# Reshaping a nanobody against the helical face of KhpA

The nanobody covered a helical face of KhpA, an RNA-binding protein from Clostridia. Aliphatic side chains form the middle of this surface, and charged and polar groups line its rim.

Target sequence: MADLNKLLTDISRSIVDDPDGVTVTEISNENGTVCFELNVSENDVGKVIGRHGRIAKAIRMVMKAAASTEGKRVSVDIR

Starting nanobody: DVQLVESGGGLVQPGGSLRLSCAASESYTSSSPLAWYRQGPGEQRELVAVILPNGEKVYADSVKGRFTISRDNAKNMVYLLMSNLRPEDTAVYYCNRFFGEPWGQGTQVTVSS

A model of the two together, with the target as the first chain:
Amino acid sequence: MADLNKLLTDISRSIVDDPDGVTVTEISNENGTVCFELNVSENDVGKVIGRHGRIAKAIRMVMKAAASTEGKRVSVDIR
Amino acid sequence: DVQLVESGGGLVQPGGSLRLSCAASESYTSSSPLAWYRQGPGEQRELVAVILPNGEKVYADSVKGRFTISRDNAKNMVYLLMSNLRPEDTAVYYCNRFFGEPWGQGTQVTVSS
Repeated sequence: MADLNKLLTDISRSIVDDPDGVTVTEISNENGTVCFELNVSENDVGKVIGRHGRIAKAIRMVMKAAASTEGKRVSVDIR
Repeated sequence: DVQLVESGGGLVQPGGSLRLSCAASESYTSSSPLAWYRQGPGEQRELVAVILPNGEKVYADSVKGRFTISRDNAKNMVYLLMSNLRPEDTAVYYCNRFFGEPWGQGTQVTVSS
């Protein structure tokens, strides 16, 4: 069973300059959908969004694939 | 500076297997997520598989159980073992860091019945 919080945390920490600034909060987990809030240090926001939002899209694609393995849906809100 | 060399593509029949290889510079492999992507005709590039620095692997639902990603950090190599190939797997396959540029030329995989 994949730990979706750990996965999002591990991905984000491998991308940013300040891994200790990464916080993943589960906002809700209802009806087969898990919603996370990803917080990073202010100087790292650009790194997790990326040019044209392509890094945020990649993060969401990985999380969607992992959640689908568990029969769940996932939403990631990047702050 | 960073060079990505994808190889191992080709024409296979449905049900066949291929192993794709990706060679990259030393700085590329040990501290970031590595991934295989593919782009079919007229489609956007989509994620196929990811391997994290800690060895955790994630697959797109469409390839789970058929594809295996792996890495050899000593050789700066990433692999994608594809089994039980289907026509919908036809695409140009690219390897990269999870968020990386530049992209290589990719390697064509064609699954034709």

Numbering is sequential along each chain and follows no antibody scheme. All structures and outcomes came from prediction, and none was confirmed by experiment.

At the start, the nanobody's CDR2 and CDR3 lay over a hydrophobic patch that included target L7, I11, I15, A58, I59 and V62. Each candidate was made from the best design so far, the parent sequence, and compared with it. Mutated positions always belong to the nanobody.

## P33I, L52A, E56R and F99Y

P33 rested on target S14 and L52 on I11, while E56 sat near the like-charged D10 and F99 covered I15, I55 and A58. The candidate ranked lower and could not be placed reliably. Shortening L52 may have cost hydrophobic contact, though that mutation was not isolated.

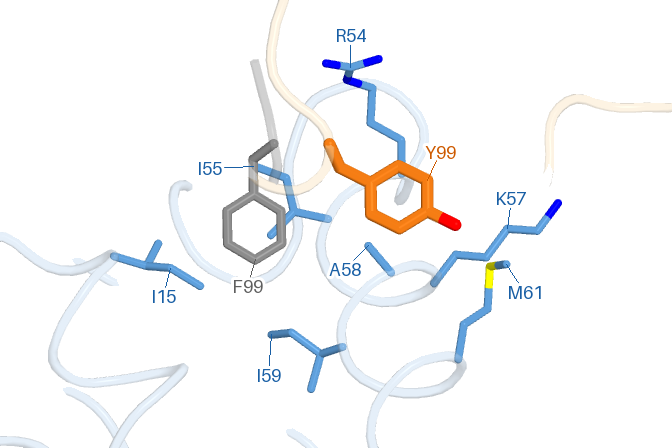
F99Y overlaid on the parent pose near target I15, I55 and A58, with the old side chain gray, the new one orange and target residues blue. In every panel, a dashed line is a polar contact in that particular model; only those that persist from model to model count as bonds in the text.

## S31G, P33T, E56R and F99E

S31 grazed target S14, which P33 leaned on; E56 faced target D10, and F99 lay against I15, I55 and A58. The calculation favored this set, which became the parent sequence.

T33 hydrogen-bonded to target S14 and met I11. R56 lay along target L7, giving D3 a salt bridge and a backbone hydrogen bond, while E99 kept only target I15. Nanobody L52 also gained target D10, and nanobody K64 bonded to the backbone of A65. Trading repulsion for attraction at position 56 plausibly helped, but the previous candidate also carried E56R, and the credit cannot be divided.

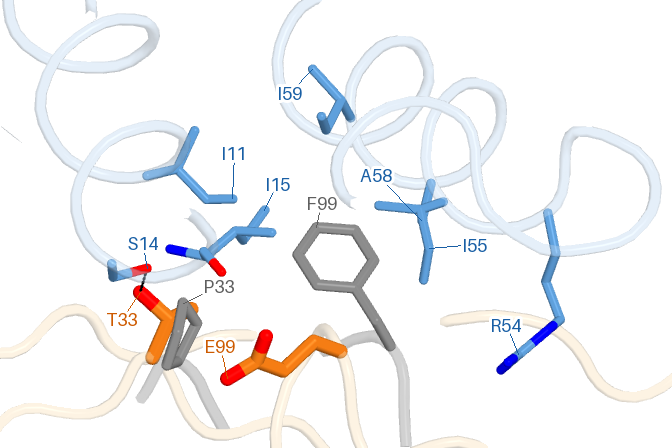
F99E and P33T beside target I11, S14, I15 and I55.

## L52I, N54G, R56P and E99G

L52 touched target L7, D10 and I11, N54 bonded to D10, R56 held D3 and L7, and E99 met I15. These mutations were predicted to be very harmful, and no dependable pose emerged. Proline cannot reproduce arginine's polar contacts, and the glycines may have loosened the loops.

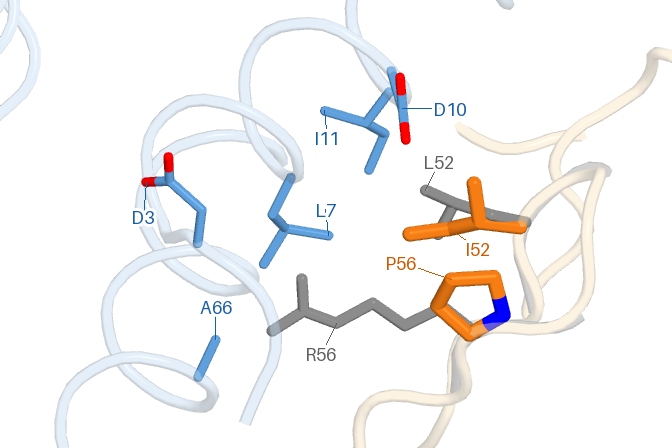
L52I and R56P near target D3, L7, D10 and I11.

## L52I, N54S, R56Y and E99M

The same residues, facing target D3, L7, D10, I11 and I15, received different replacements. This candidate ranked lower. I52 kept leucine's partners, Y56 lay on target A2 and L7, and M99 shifted to I55 and A58. The bonds to target D3 and D10 were gone, however, and the new packing probably failed to compensate.

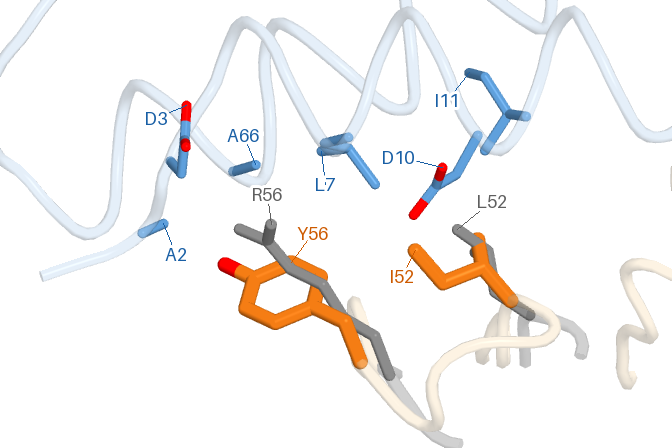
L52I and R56Y among target A2, D3, L7 and I11.

## V58L

V58 nestled against target L7 and V62. Adding a single carbon was strongly disfavored by the calculation and left the binding mode uncertain. Leucine branches farther from the backbone than valine, a shape this site may not accommodate.

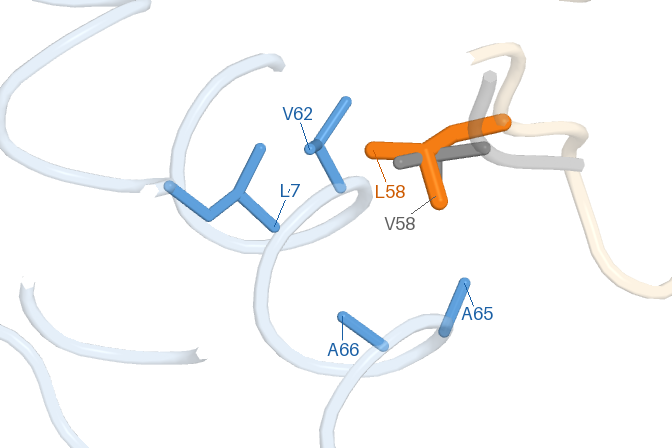
V58L beside target L7, V62, A65 and A66.

## T33S, V50P, P53G and N54E

T33 engaged target I11 and S14, V50 touched V62, P53 rested on S14, and N54 bonded to D10. The candidate ranked far lower, without a trustworthy pose. Proline may have distorted the strand entering CDR2, and E54 could have repelled target D10.

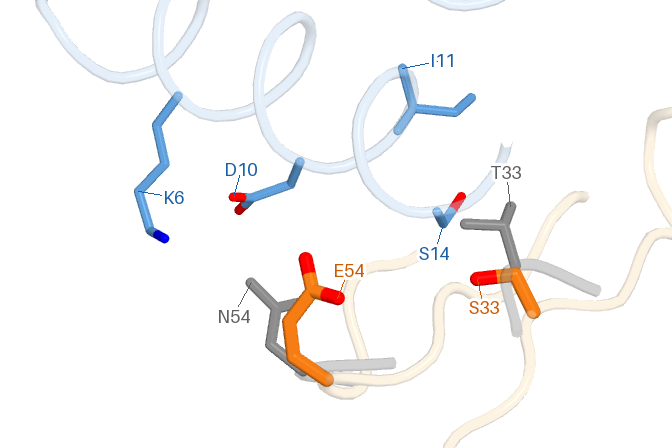
T33S and N54E overlaid on the parent pose near target K6, D10, I11 and S14.

## V50P, L52R, F98Y and E99I

V50 contacted target V62, L52 spanned L7, D10 and I11, and E99 met I15. F98 sat centrally, among target I11, I15, A58, I59 and V62. The calculation strongly disfavored the combination and settled on no clear complex. A charge and a hydroxyl on the hydrophobic patch were plausible liabilities, as was the proline.

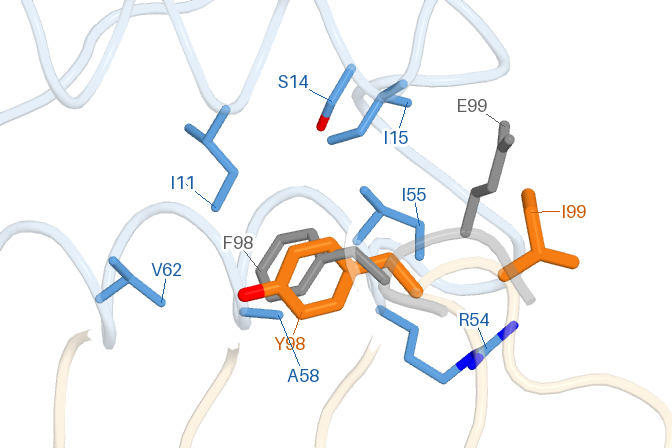
F98Y and E99I overlaid on the parent pose near target I11, I15, A58 and V62.

## Y59E and F98Y

Y59 only brushed target A65, whereas F98 occupied the hydrophobic center. The pair was predicted to be very harmful, and its placement was unreliable. Burying tyrosine's hydroxyl without a partner would explain this, although Y59E may have contributed.

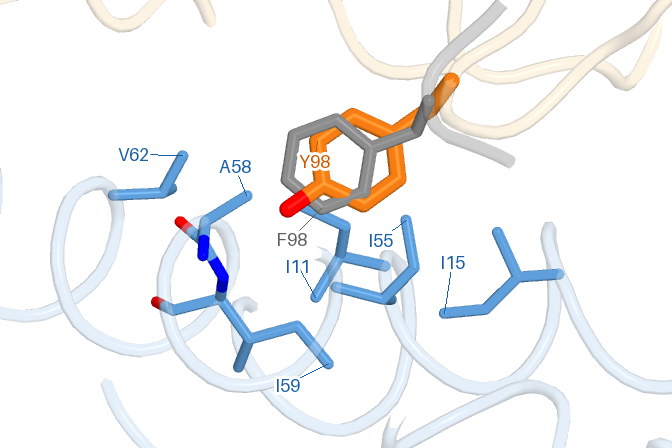
F98Y among target I11, I15, I59 and V62.

## E101G

E101 had begun in a salt bridge with target R54 but hardly reached it in the parent sequence. With glycine, the candidate ranked far higher and was carried forward. G101 made no lasting target contact, so contacts do not explain the gain. Perhaps CDR3 settled more easily with a flexible backbone or less negative charge.

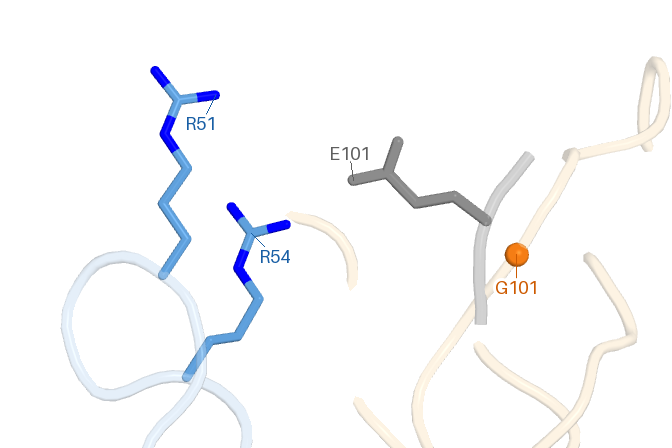
E101G near target R51 and R54.

## V58Q

Glutamine replaced the valine lying against target L7 and V62. The mutation was predicted to be harmless but no improvement, so the parent sequence stayed. Q58 gave up target L7, kept V62 and added A65 and A66. Its flexible, polar-tipped chain may have found room that leucine could not use.

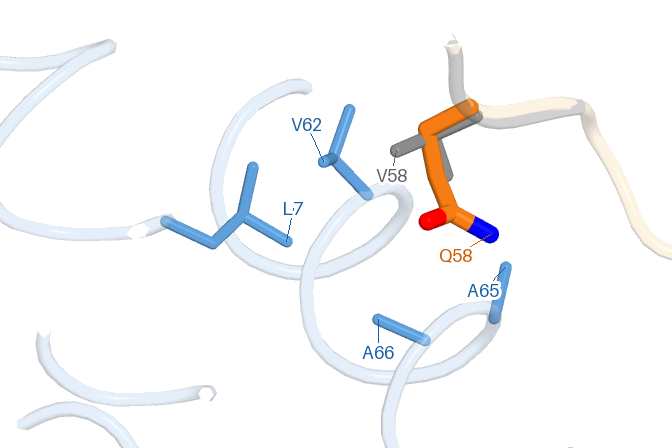
V58Q beside target L7, V62, A65 and A66.

## S32K and Y59H

S32 had no persistent partner, and Y59 skimmed target A65. Predicted to be helpful together, both mutations entered the parent sequence. K32 only grazed target S14 and H59 remained marginal, but nanobody D61 gained a hydrogen bond to target S68. The benefit was probably indirect and cannot be assigned to either mutation.

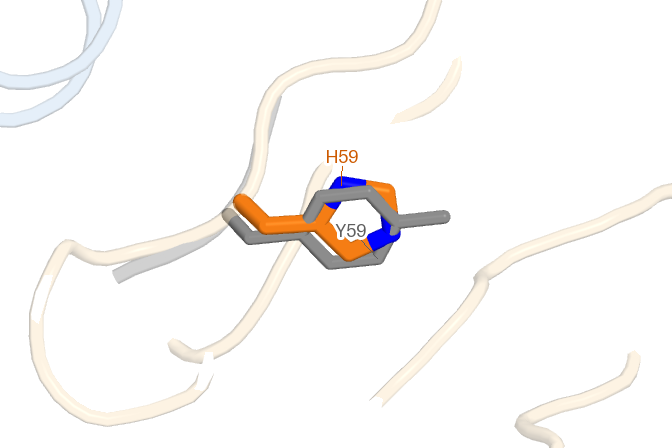
Y59H, with no target residue close enough to draw.

## R56Y and F98M

R56 held target D3 and L7, while F98 contacted I11, A58, I59 and V62. The candidate ranked far lower. Y56 retained only target L7, M98 lost V62, and nanobody D61 released S68. Losing the charge pair, filling the center less completely, or both could account for this.

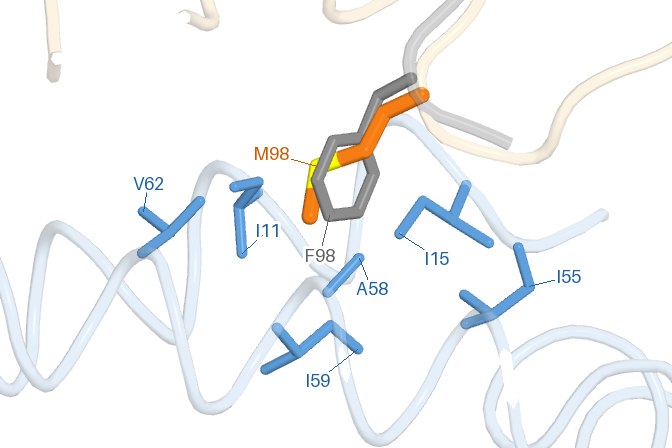
F98M among target I11, A58, I59 and V62.

## E99Y

E99 leaned on target I15. Tyrosine here was strongly disfavored, even though it kept that contact and reached target K47 and I55. Elsewhere, nanobody L52 lost target I11, R56 its salt bridge to D3, and K64 its bond to S68. The ring may have shifted the nanobody away from more valuable contacts.

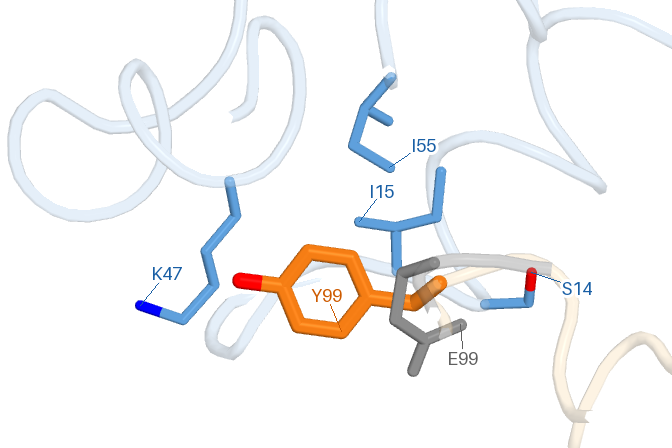
E99Y near target I15, K47 and I55.

## L52A, V58F, F98R and G100L

L52, V58 and F98 covered the patch around target L7, I11 and V62, and G100 just reached R54. The calculation strongly disfavored these mutations and gave no credible pose. Arginine in the hydrophobic center was a likely problem, as were the size changes at positions 52 and 58.

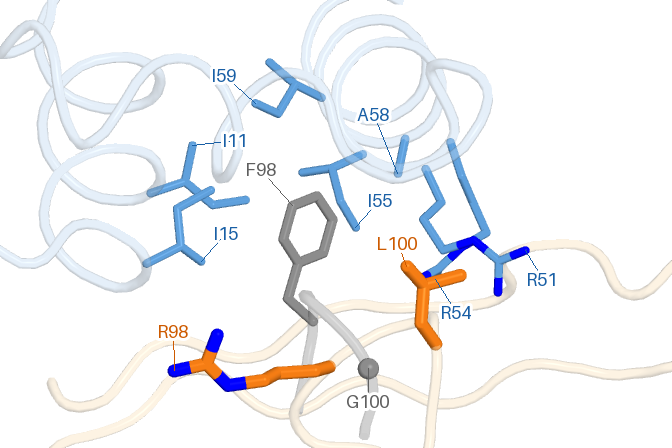
F98R and G100L overlaid on the parent pose near target I11, I15, R54 and I59.

## V58A

V58 still bridged target L7 and V62. Trimming it was predicted to be very harmful. A58 of the nanobody lost target L7 and scarcely reached V62, while the salt bridge to target D3 and nanobody D61's bond to S68 disappeared. Valine's bulk apparently helped seat the wider interface.

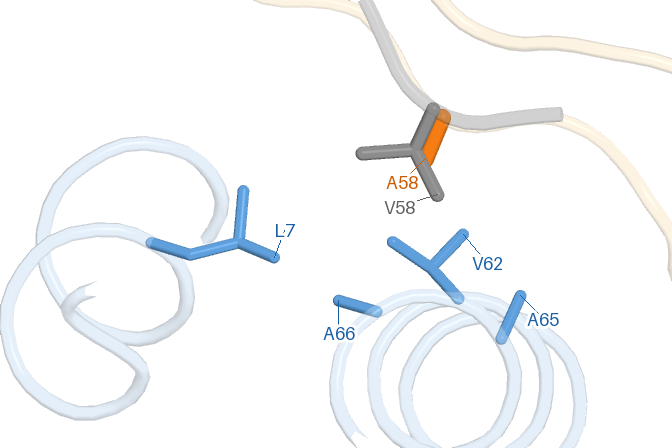
V58A beside target L7, V62, A65 and A66.

## G31S, P53V, V58I and F98N

G31 and P53 lightly touched target S14, V58 met L7 and V62, and F98 lay on I11, A58, I59 and V62. The candidate ranked far lower, with no convincing placement. Small, polar asparagine was probably a poor substitute for the ring, though the other mutations may have shared the blame.

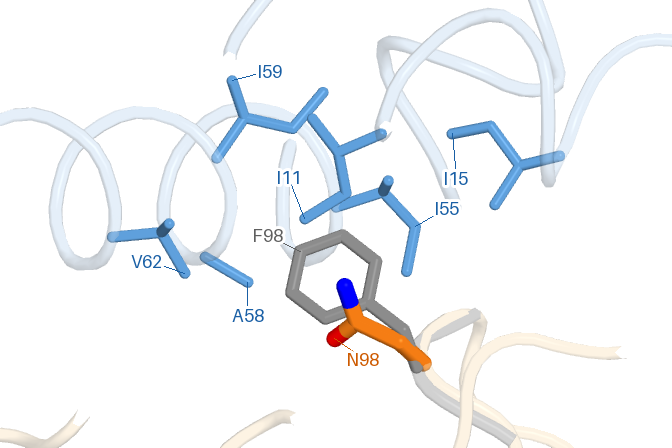
F98N overlaid on the parent pose near target I11, A58, I59 and V62.

## S31G, S32K, P33T, E56R, Y59H, F99E and E101G together

The best design carried these mutations and ranked far higher than the start, with a confidently predicted interface.

Final sequence: DVQLVESGGGLVQPGGSLRLSCAASESYTSGKTLAWYRQGPGEQRELVAVILPNGRKVHADSVKGRFTISRDNAKNMVYLLMSNLRPEDTAVYYCNRFEGGPWGQGTQVTVSS

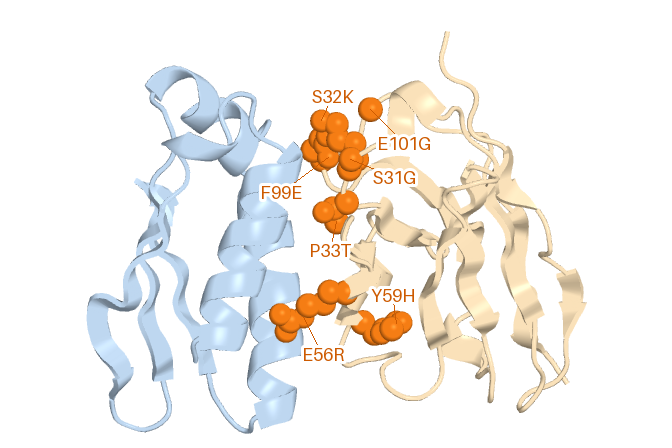
The whole final complex, with KhpA pale blue, the nanobody pale orange and side chains that differ from the start as orange spheres.

On this face of KhpA, the predictions favored a closely fitted hydrophobic center: nanobody F98 against target I11, A58, I59 and V62, flanked by nanobody V50, L52 and V58. Every candidate that replaced F98 ranked far lower, although each carried other mutations. Position 58 accepted valine or glutamine, while leucine and alanine were strongly disfavored.

At the rim, the favored design paired nanobody R56 with target D3, T33 with target S14, and framework D61 and K64 with the target stretch from A65 to T69. In CDR3, the calculation preferred glutamate to tyrosine at 99 and glycine to glutamate at 101. The predictions argued against gaining local packing at the expense of the polar rim contacts and, less certainly, against polar replacements for F98 or prolines at 50 and 56.